Engineer: The target is flagellin from Erythrobacteraceae, possibly a single domain of it: MLKRTDPAAAYKRVDFEALISGCDAQGLVRVCFDDAVAALERALWADAHDRPDIRRKALERAQMGLLTLLSGLDTSQPVSKSLDVFYRSLLARVTNAQKHFNRTAVEMTRDDLKDIAASLLGQPRKAA

The starting design is a 75-residue minibinder: SPLTATKLFAILLTLLIRIKILQEKAREAAGESEEDYEKYMAEIRELKEEAFDVYIAKEEAEEAEEAEEEEEEEQ

Modelled complex:
Amino acid sequence: MLKRTDPAAAYKRVDFEALISGCDAQGLVRVCFDDAVAALERALWADAHDRPDIRRKALERAQMGLLTLLSGLDTSQPVSKSLDVFYRSLLARVTNAQKHFNRTAVEMTRDDLKDIAASLLGQPRKAA
Amino acid sequence: SPLTATKLFAILLTLLIRIKILQEKAREAAGESEEDYEKYMAEIRELKEEAFDVYIAKEEAEEAEEAEEEEEEEQ
Repeated sequence: MLKRTDPAAAYKRVDFEALISGCDAQGLVRVCFDDAVAALERALWADAHDRPDIRRKALERAQMGLLTLLSGLDTSQPVSKSLDVFYRSLLARVTNAQKHFNRTAVEMTRDDLKDIAASLLGQPRKAA
Repeated sequence: SPLTATKLFAILLTLLIRIKILQEKAREAAGESEEDYEKYMAEIRELKEEAFDVYIAKEEAEEAEEAEEEEEEEQ
């Protein structure tokens, strides 16, 4: 398949191995939270700009992010029972927003997701 | 139906999280149970190959979706 000196293929394998080496589970979970929050923010933007096509795709991405968080729970940890309940609640709200978009409900879901991330992974720096 | 870039990204992150959890379990098993250590390392190797395949598929799906978006804008 690949030639002996195909730089594009070699670069992709090296890049992938660097990705794995450069992260830990907490960092990957942070990526999941950031991606889901960004998706919810994009859904709010799309709503404000009358772009239901973008809004739908953004809510789908947020839904996938929450499913990733659920799938990544380590059931050997006691905190995972509480997180499971929280993630399923947020997932239900996103699913409802896909059917009956409500701006306030999506804003609250985004804010709740940010609060969980801060509590679980450490608080972002706050100015007084 | 074919997997979207969004779904492939979710699959990739799930696999990567599992790999990192297993790597920690392998680290804990080192010096305590050679049998458990080798079991975890074998699982990690299999997941890494699956994750690489998903990573490539994600890149291809993103390129295809970008091309579709460009074509729609030209109309």

How does it sit?

Analyst: Two binder helices make the contacts. The first lays Leu13, Leu16 and Ile17 against a nonpolar target patch that includes Leu28, Val31 and Cys32. The second covers target Lys12, Arg13 and Phe16. All structures and binding effects here are computed estimates that experiments would have to confirm.

Engineer: Binder Ile21 grazes target Gly72 and Asp74. Is my colleague right that Ile21→Trp binds more poorly?

Analyst: No, predicted binding is comparable. The ring rests against Asp74, where extra bulk apparently buys little. The starting design remains the running best.

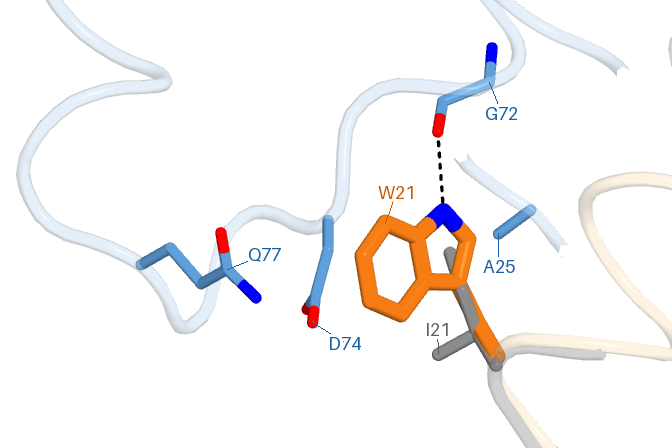
Ile21→Trp near target Gly72 and Asp74, with the old side chain gray, the new one orange and the target blue. In every panel, a dashed line is a polar contact in that particular model; the text goes by what most predictions agree on, which may be fewer bonds.

Engineer: Binder Lys20 hydrogen-bonds to the backbone of target Ile20 and Cys23. Binder Phe52 covers target Lys12, Arg13 and Phe16, and binder Ile56 meets that lysine. True or false: Lys20→Arg/Phe52→Tyr/Ile56→Asn changes little.

Analyst: False; predicted binding deteriorates sharply. The mutant has no reliable placement, so its contacts can't be read, and no single swap can be blamed.

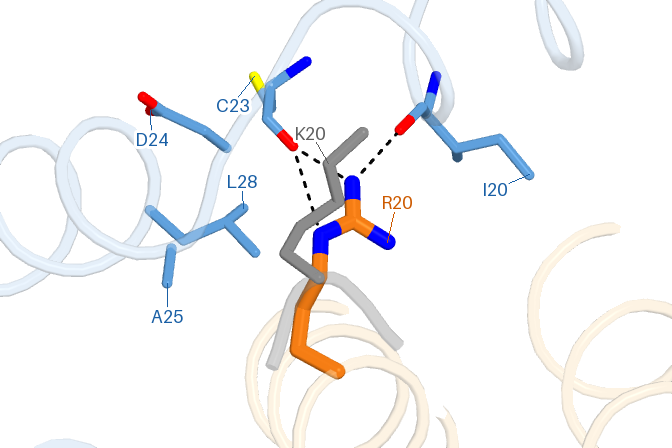
Lys20→Arg beside target Ile20, Cys23 and Asp24.

Engineer: Back to binder Ile21, with its faint touch on target Gly72 and Asp74. What does Ile21→Gln do to affinity?

Analyst: It raises it in the prediction. Glutamine hydrogen-bonds to the Gly72 backbone, which isoleucine's side chain cannot do, and that may explain the gain. This becomes the running best.

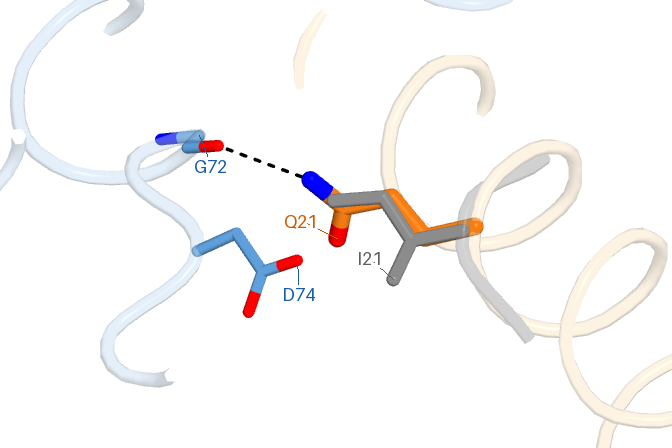
Ile21→Gln with target Gly72 and Asp74.

Engineer: Binder Lys7 lies on target Met64, binder Phe9 lies on target Asp35 and Arg61, and binder Lys25 has no steady partner. Does Lys7→Gln/Phe9→Arg/Lys25→His bind more poorly, as my colleague thinks?

Analyst: No, it is predicted to bind more strongly. Arg9 forms a salt bridge with target Asp35, while Gln7 only brushes target Met64, and His25 target Asp74 and Ser76. Pairing an acid with a base plausibly helps, though the swaps aren't separated. All three carry forward.

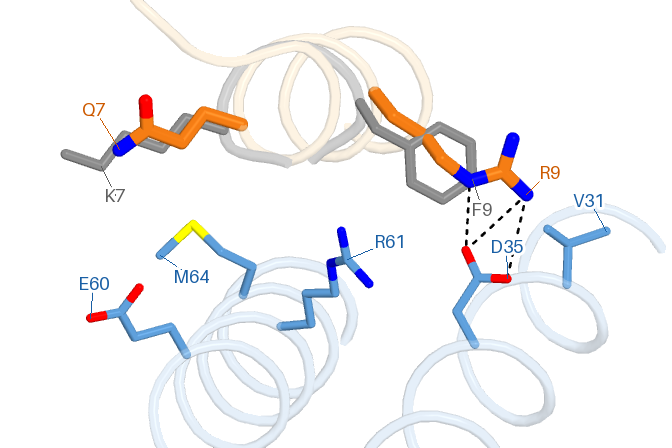
Phe9→Arg and Lys7→Gln near target Asp35, Arg61 and Met64.

Engineer: Binder Thr14 skims target Thr68 and Ser71. True or false: Thr14→Asn makes little difference.

Analyst: False; modelled binding weakens, despite a new hydrogen bond to Ser71. The contacts don't explain it, though a bond that merely replaces one to water may earn little.

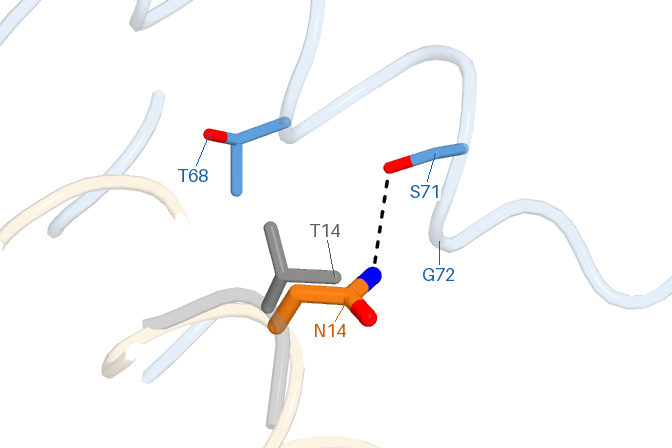
Thr14→Asn beside target Thr68 and Ser71.

Engineer: Binder Glu59 forms a salt bridge with target Lys12. Tell me what Glu59→Gly does.

Analyst: It leaves predicted affinity about unchanged. Glycine makes no lasting contact, so the bridge seems dispensable. The running best keeps Glu59.

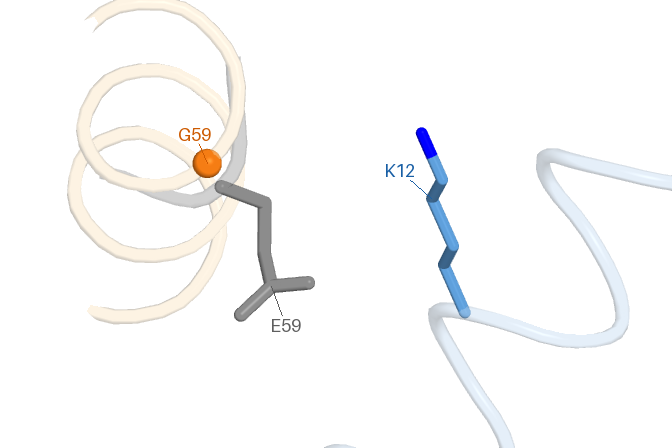
Glu59→Gly near target Lys12.

Engineer: Binder Ile17 touches target Leu28 and Gly72, Phe52 covers target Lys12, Arg13 and Phe16, and Glu59 pairs with that lysine. My colleague expects Ile17→Val/Phe52→Ala/Glu59→Asp to bind more poorly. Is that so?

Analyst: Yes, far more poorly in the prediction. Val17 loses target Gly72 and Ala52 loses target Lys12, while Asp59 keeps the bridge. Shrinking two nonpolar side chains probably loosens the packing, but their shares are unknown.

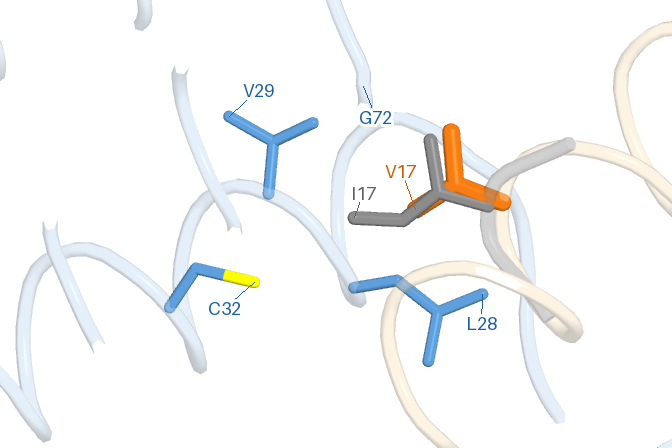
Ile17→Val near target Leu28 and Gly72.

Engineer: Binder Tyr55 rests on target Phe16 and Leu19, and Glu59 still pairs with target Lys12. True or false: Tyr55→Leu/Glu59→Gln changes little.

Analyst: True, as computed. Leu55 retains the Phe16 contact, which may be enough, and Gln59 only grazes the lysine. Neither swap is kept.

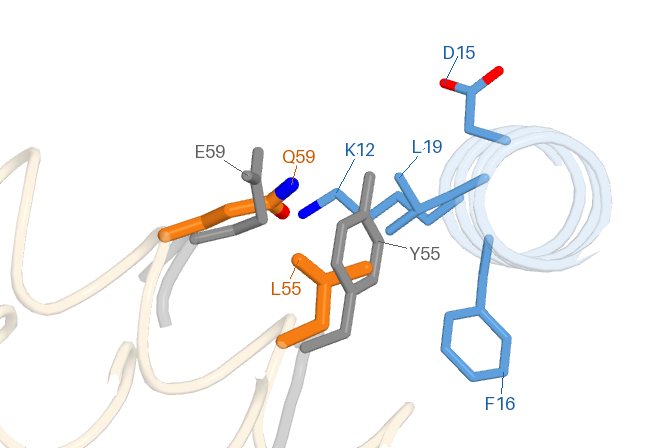
Tyr55→Leu and Glu59→Gln by target Lys12, Phe16 and Leu19.

Engineer: Binder Gln21 bonds to target Gly72 and touches Asp74, while binder Ala51 meets target Phe16. What does Gln21→Asn/Ala51→Leu do?

Analyst: Expected affinity holds level, so the running best stands. Asn21 loses the hydrogen bond, but Leu51 additionally reaches target Ile20, and binder Arg18 and His25 gain bonds to target Ser71 and Ser76. These may offset the loss.

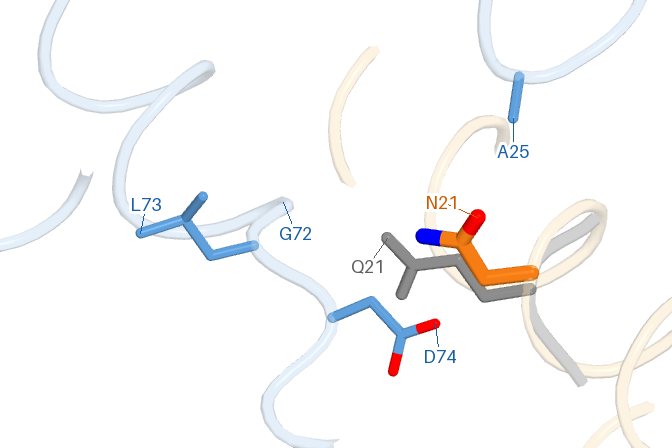
Gln21→Asn near target Gly72 and Asp74.

Engineer: Binder Arg9 and Glu59 pair with target Asp35 and Lys12, and binder Leu13 sits on target Val31 and Cys32. Is my colleague right that Arg9→Gln/Leu13→Lys/Glu59→Phe binds more poorly?

Analyst: Yes, according to the prediction. Gln9 disengages, Lys13 takes over the Asp35 bridge but loses Val31, and Phe59 leans on the target lysine. A charge on the nonpolar patch may be costly, though any of the three could contribute.

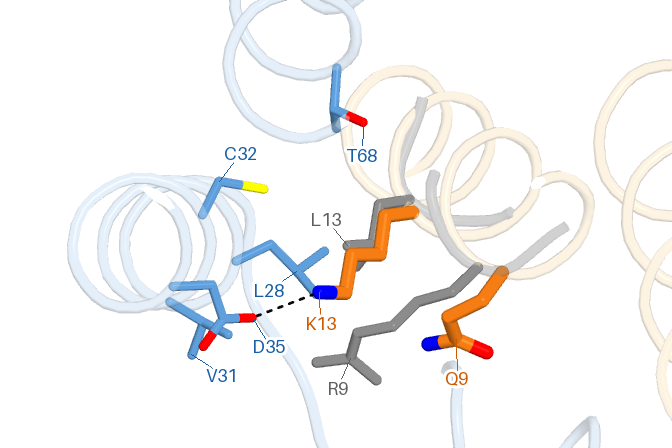
Leu13→Lys and Arg9→Gln near target Val31, Cys32 and Asp35.

Engineer: Binder Glu32, in a loop, has no regular contact, and binder Ala51 touches target Phe16. True or false: Glu32→Lys/Ala51→Gly changes little.

Analyst: False; predicted binding improves. Lys32 has no partner either, and Gly51 hardly reaches Phe16. Target Ile20 gains binder Ile19 but loses packing from binder Leu16 and Lys20. None of that clearly explains the gain. Both swaps join the running best.

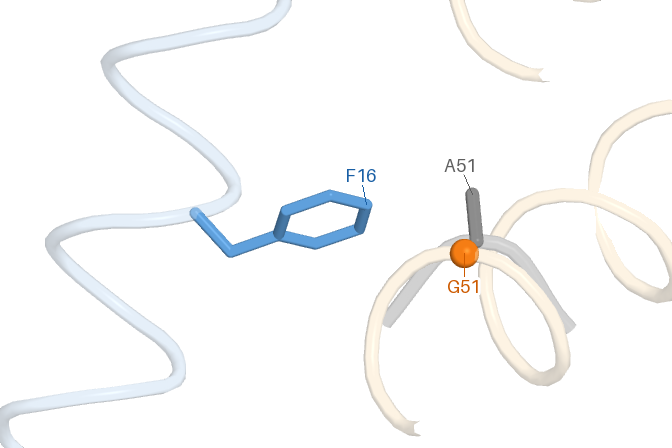
Ala51→Gly beside target Phe16.

Engineer: Tell me what Glu59→Leu does, replacing the binder's bridge to target Lys12.

Analyst: It lowers predicted affinity greatly. Leu59 lands on target Phe16 and the binder shifts, breaking the links from binder Thr6 to target Arg61 and binder Lys48 to target Glu17. Glycine and glutamine were tolerated in an earlier background, so the lost bridge seems insufficient as a cause. Leucine may encourage a poorer placement.

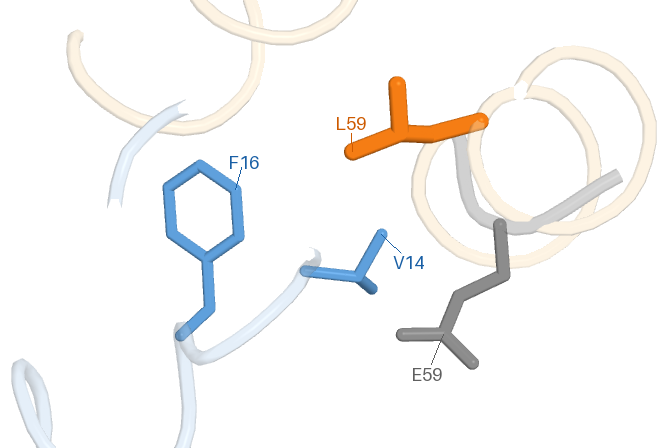
Glu59→Leu near target Val14 and Phe16, with the old binder laid onto the new pose.

Engineer: Binder Arg27 has no steady target contact. Does Arg27→Glu bind more poorly, as my colleague suspects?

Analyst: No, computed binding is comparable. Glutamate finds no partner either, which probably makes the charge reversal harmless. It isn't adopted.

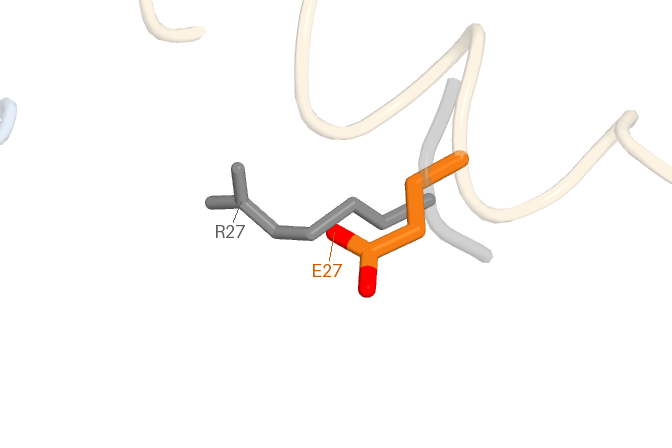
Arg27→Glu, with no target residue close enough to draw.

Engineer: Binder Leu15 and Ala30 lack stable target contacts, while Glu59 pairs with target Lys12. True or false: Leu15→Tyr/Ala30→Lys/Glu59→Leu changes little.

Analyst: False; modelled binding falls steeply. None of the new residues holds the target, and the binder shifts again, losing its Glu49 bridge to target Arg13. Leu59 is the likely cause, since it produces a large drop alone.

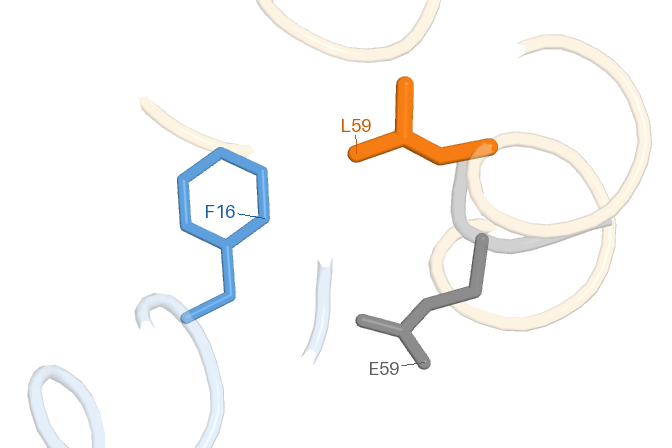
Glu59→Leu near target Phe16, with the old binder laid onto the new pose.

Engineer: Binder Gln23 brushes target Ile20. What does Gln23→His do to affinity?

Analyst: It lowers the estimate. His23 makes no steady contact, and binder Lys20 replaces binder Ile19 in packing against target Ile20. Such small changes leave the reason unclear.

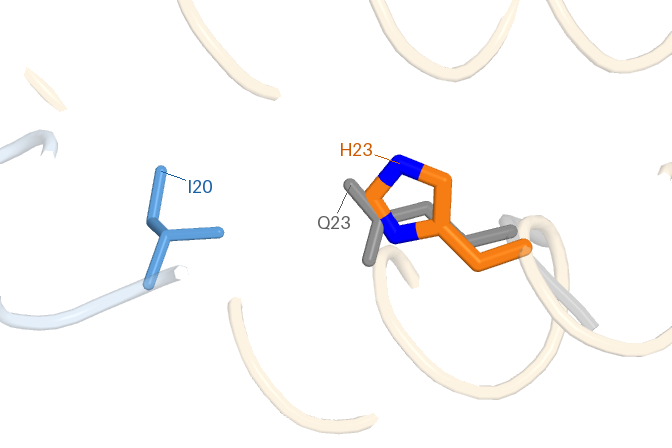
Gln23→His near target Ile20.

Engineer: Binder Arg18 has no consistent partner, and Gln23 has that light touch on target Ile20. My colleague thinks Arg18→Lys/Gln23→Glu binds more poorly. Do you agree?

Analyst: No, the prediction is about level, and neither swap is kept. Lys18 bonds to the backbone of target Ser71, and Glu23 still brushes Ile20. Binder Ile19 loses its contact here too, so that loss alone probably doesn't explain the histidine result.

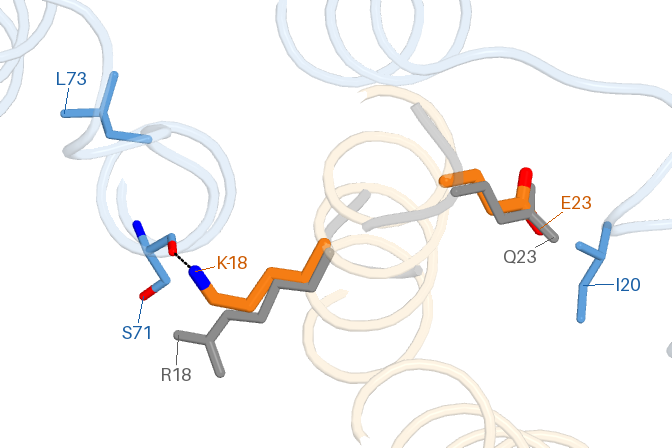
Arg18→Lys and Gln23→Glu near target Ser71 and Ile20.

Engineer: Binder Lys48 pairs with target Glu17 and touches target Ile20, while binder Tyr55 rests on target Phe16. True or false: Lys48→Gln/Tyr55→Phe changes little.

Analyst: False; expected binding declines. Gln48 keeps Ile20 but loses the bridge, while Phe55 spreads across target Lys12, Asp15 and Phe16. The missing charge pair is a plausible cause, though it isn't isolated.

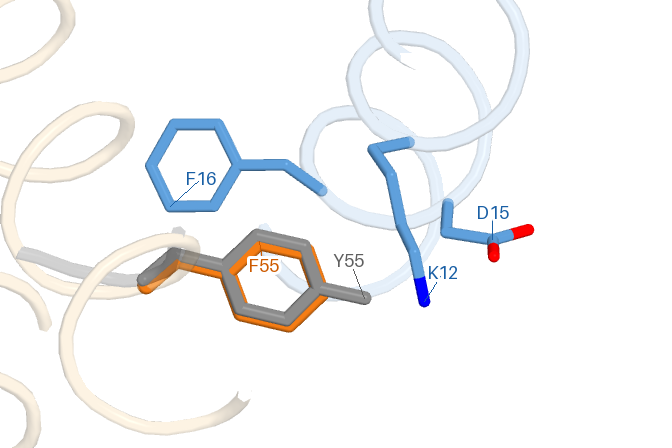
Tyr55→Phe against target Lys12, Asp15 and Phe16.

Engineer: Binder His25 skims target Asp74 and Ser76. Tell me what His25→Tyr does.

Analyst: Predicted affinity barely moves, so His25 stays. Tyrosine hydrogen-bonds to Asp74, but water may compete well at this target loop.

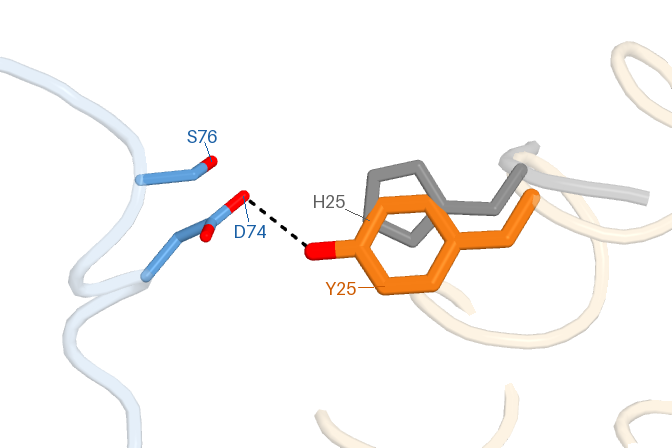
His25→Tyr near target Asp74 and Ser76.

Engineer: Neither binder Arg18 nor Ser33 holds the target steadily. Is my colleague right that Arg18→Lys/Ser33→Asn binds more poorly?

Analyst: No, modelled binding is comparable, and the running best stands. Lys18 again bonds to the target Ser71 backbone without evident benefit, and Asn33 has no partner.

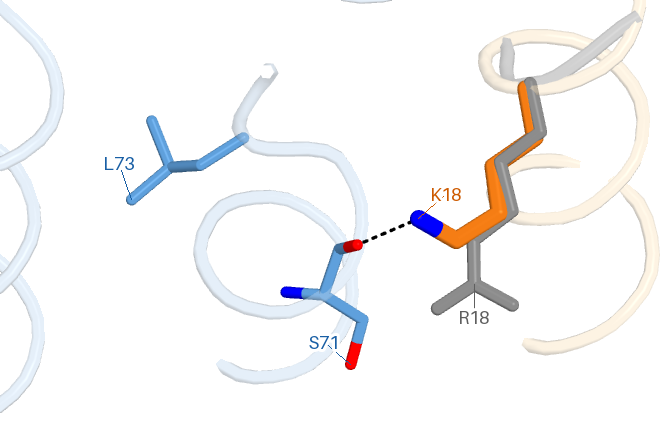
Arg18→Lys near target Ser71 and Leu73.

Engineer: Which design comes out best overall?

Analyst: The one carrying Lys7→Gln/Phe9→Arg/Ile21→Gln/Lys25→His/Glu32→Lys/Ala51→Gly, with a confidently modelled interface and far better predicted binding than the start: SPLTATQLRAILLTLLIRIKQLQEHAREAAGKSEEDYEKYMAEIRELKEEGFDVYIAKEEAEEAEEAEEEEEEEQ

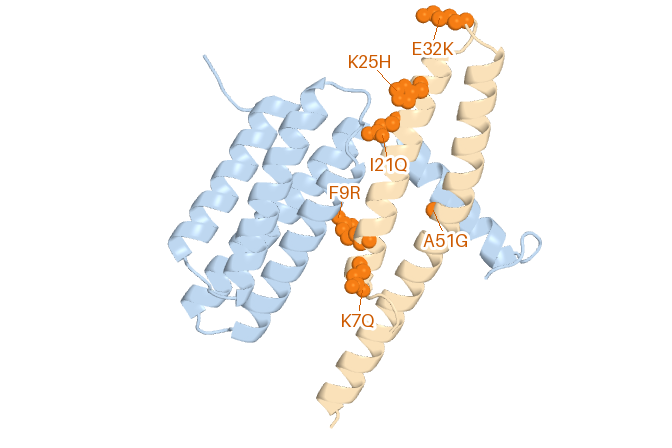
The final complex, with the target pale blue, the binder pale orange and side chains that differ from the start as orange spheres.

Engineer: What does this target want from a binder?

Analyst: The predictions favor a nonpolar center, with binder Leu13, Leu16 and Ile17 against the target's Leu28 and Cys32 patch, and Phe52 and Tyr55 on target Phe16. Leucine also appears acceptable at binder position 55.

Around that center, they favor matched polar groups. Binder Arg9, Lys48 and Glu49 pair with target Asp35, Glu17 and Arg13 respectively, binder Lys20 bonds to the backbone of target Ile20 and Cys23, and binder Gln21 to that of target Gly72. Of these, only Gln21 shows its benefit as a single swap.

On the binder, they argue against leucine at 59, asparagine at 14 and histidine at 23. Evidence from combined swaps also cautions against shrinking Ile17 and Phe52, charging position 13 or neutralizing Lys48. An added hydrogen bond at the rim often brings no predicted gain, so judge it by how the whole binder sits.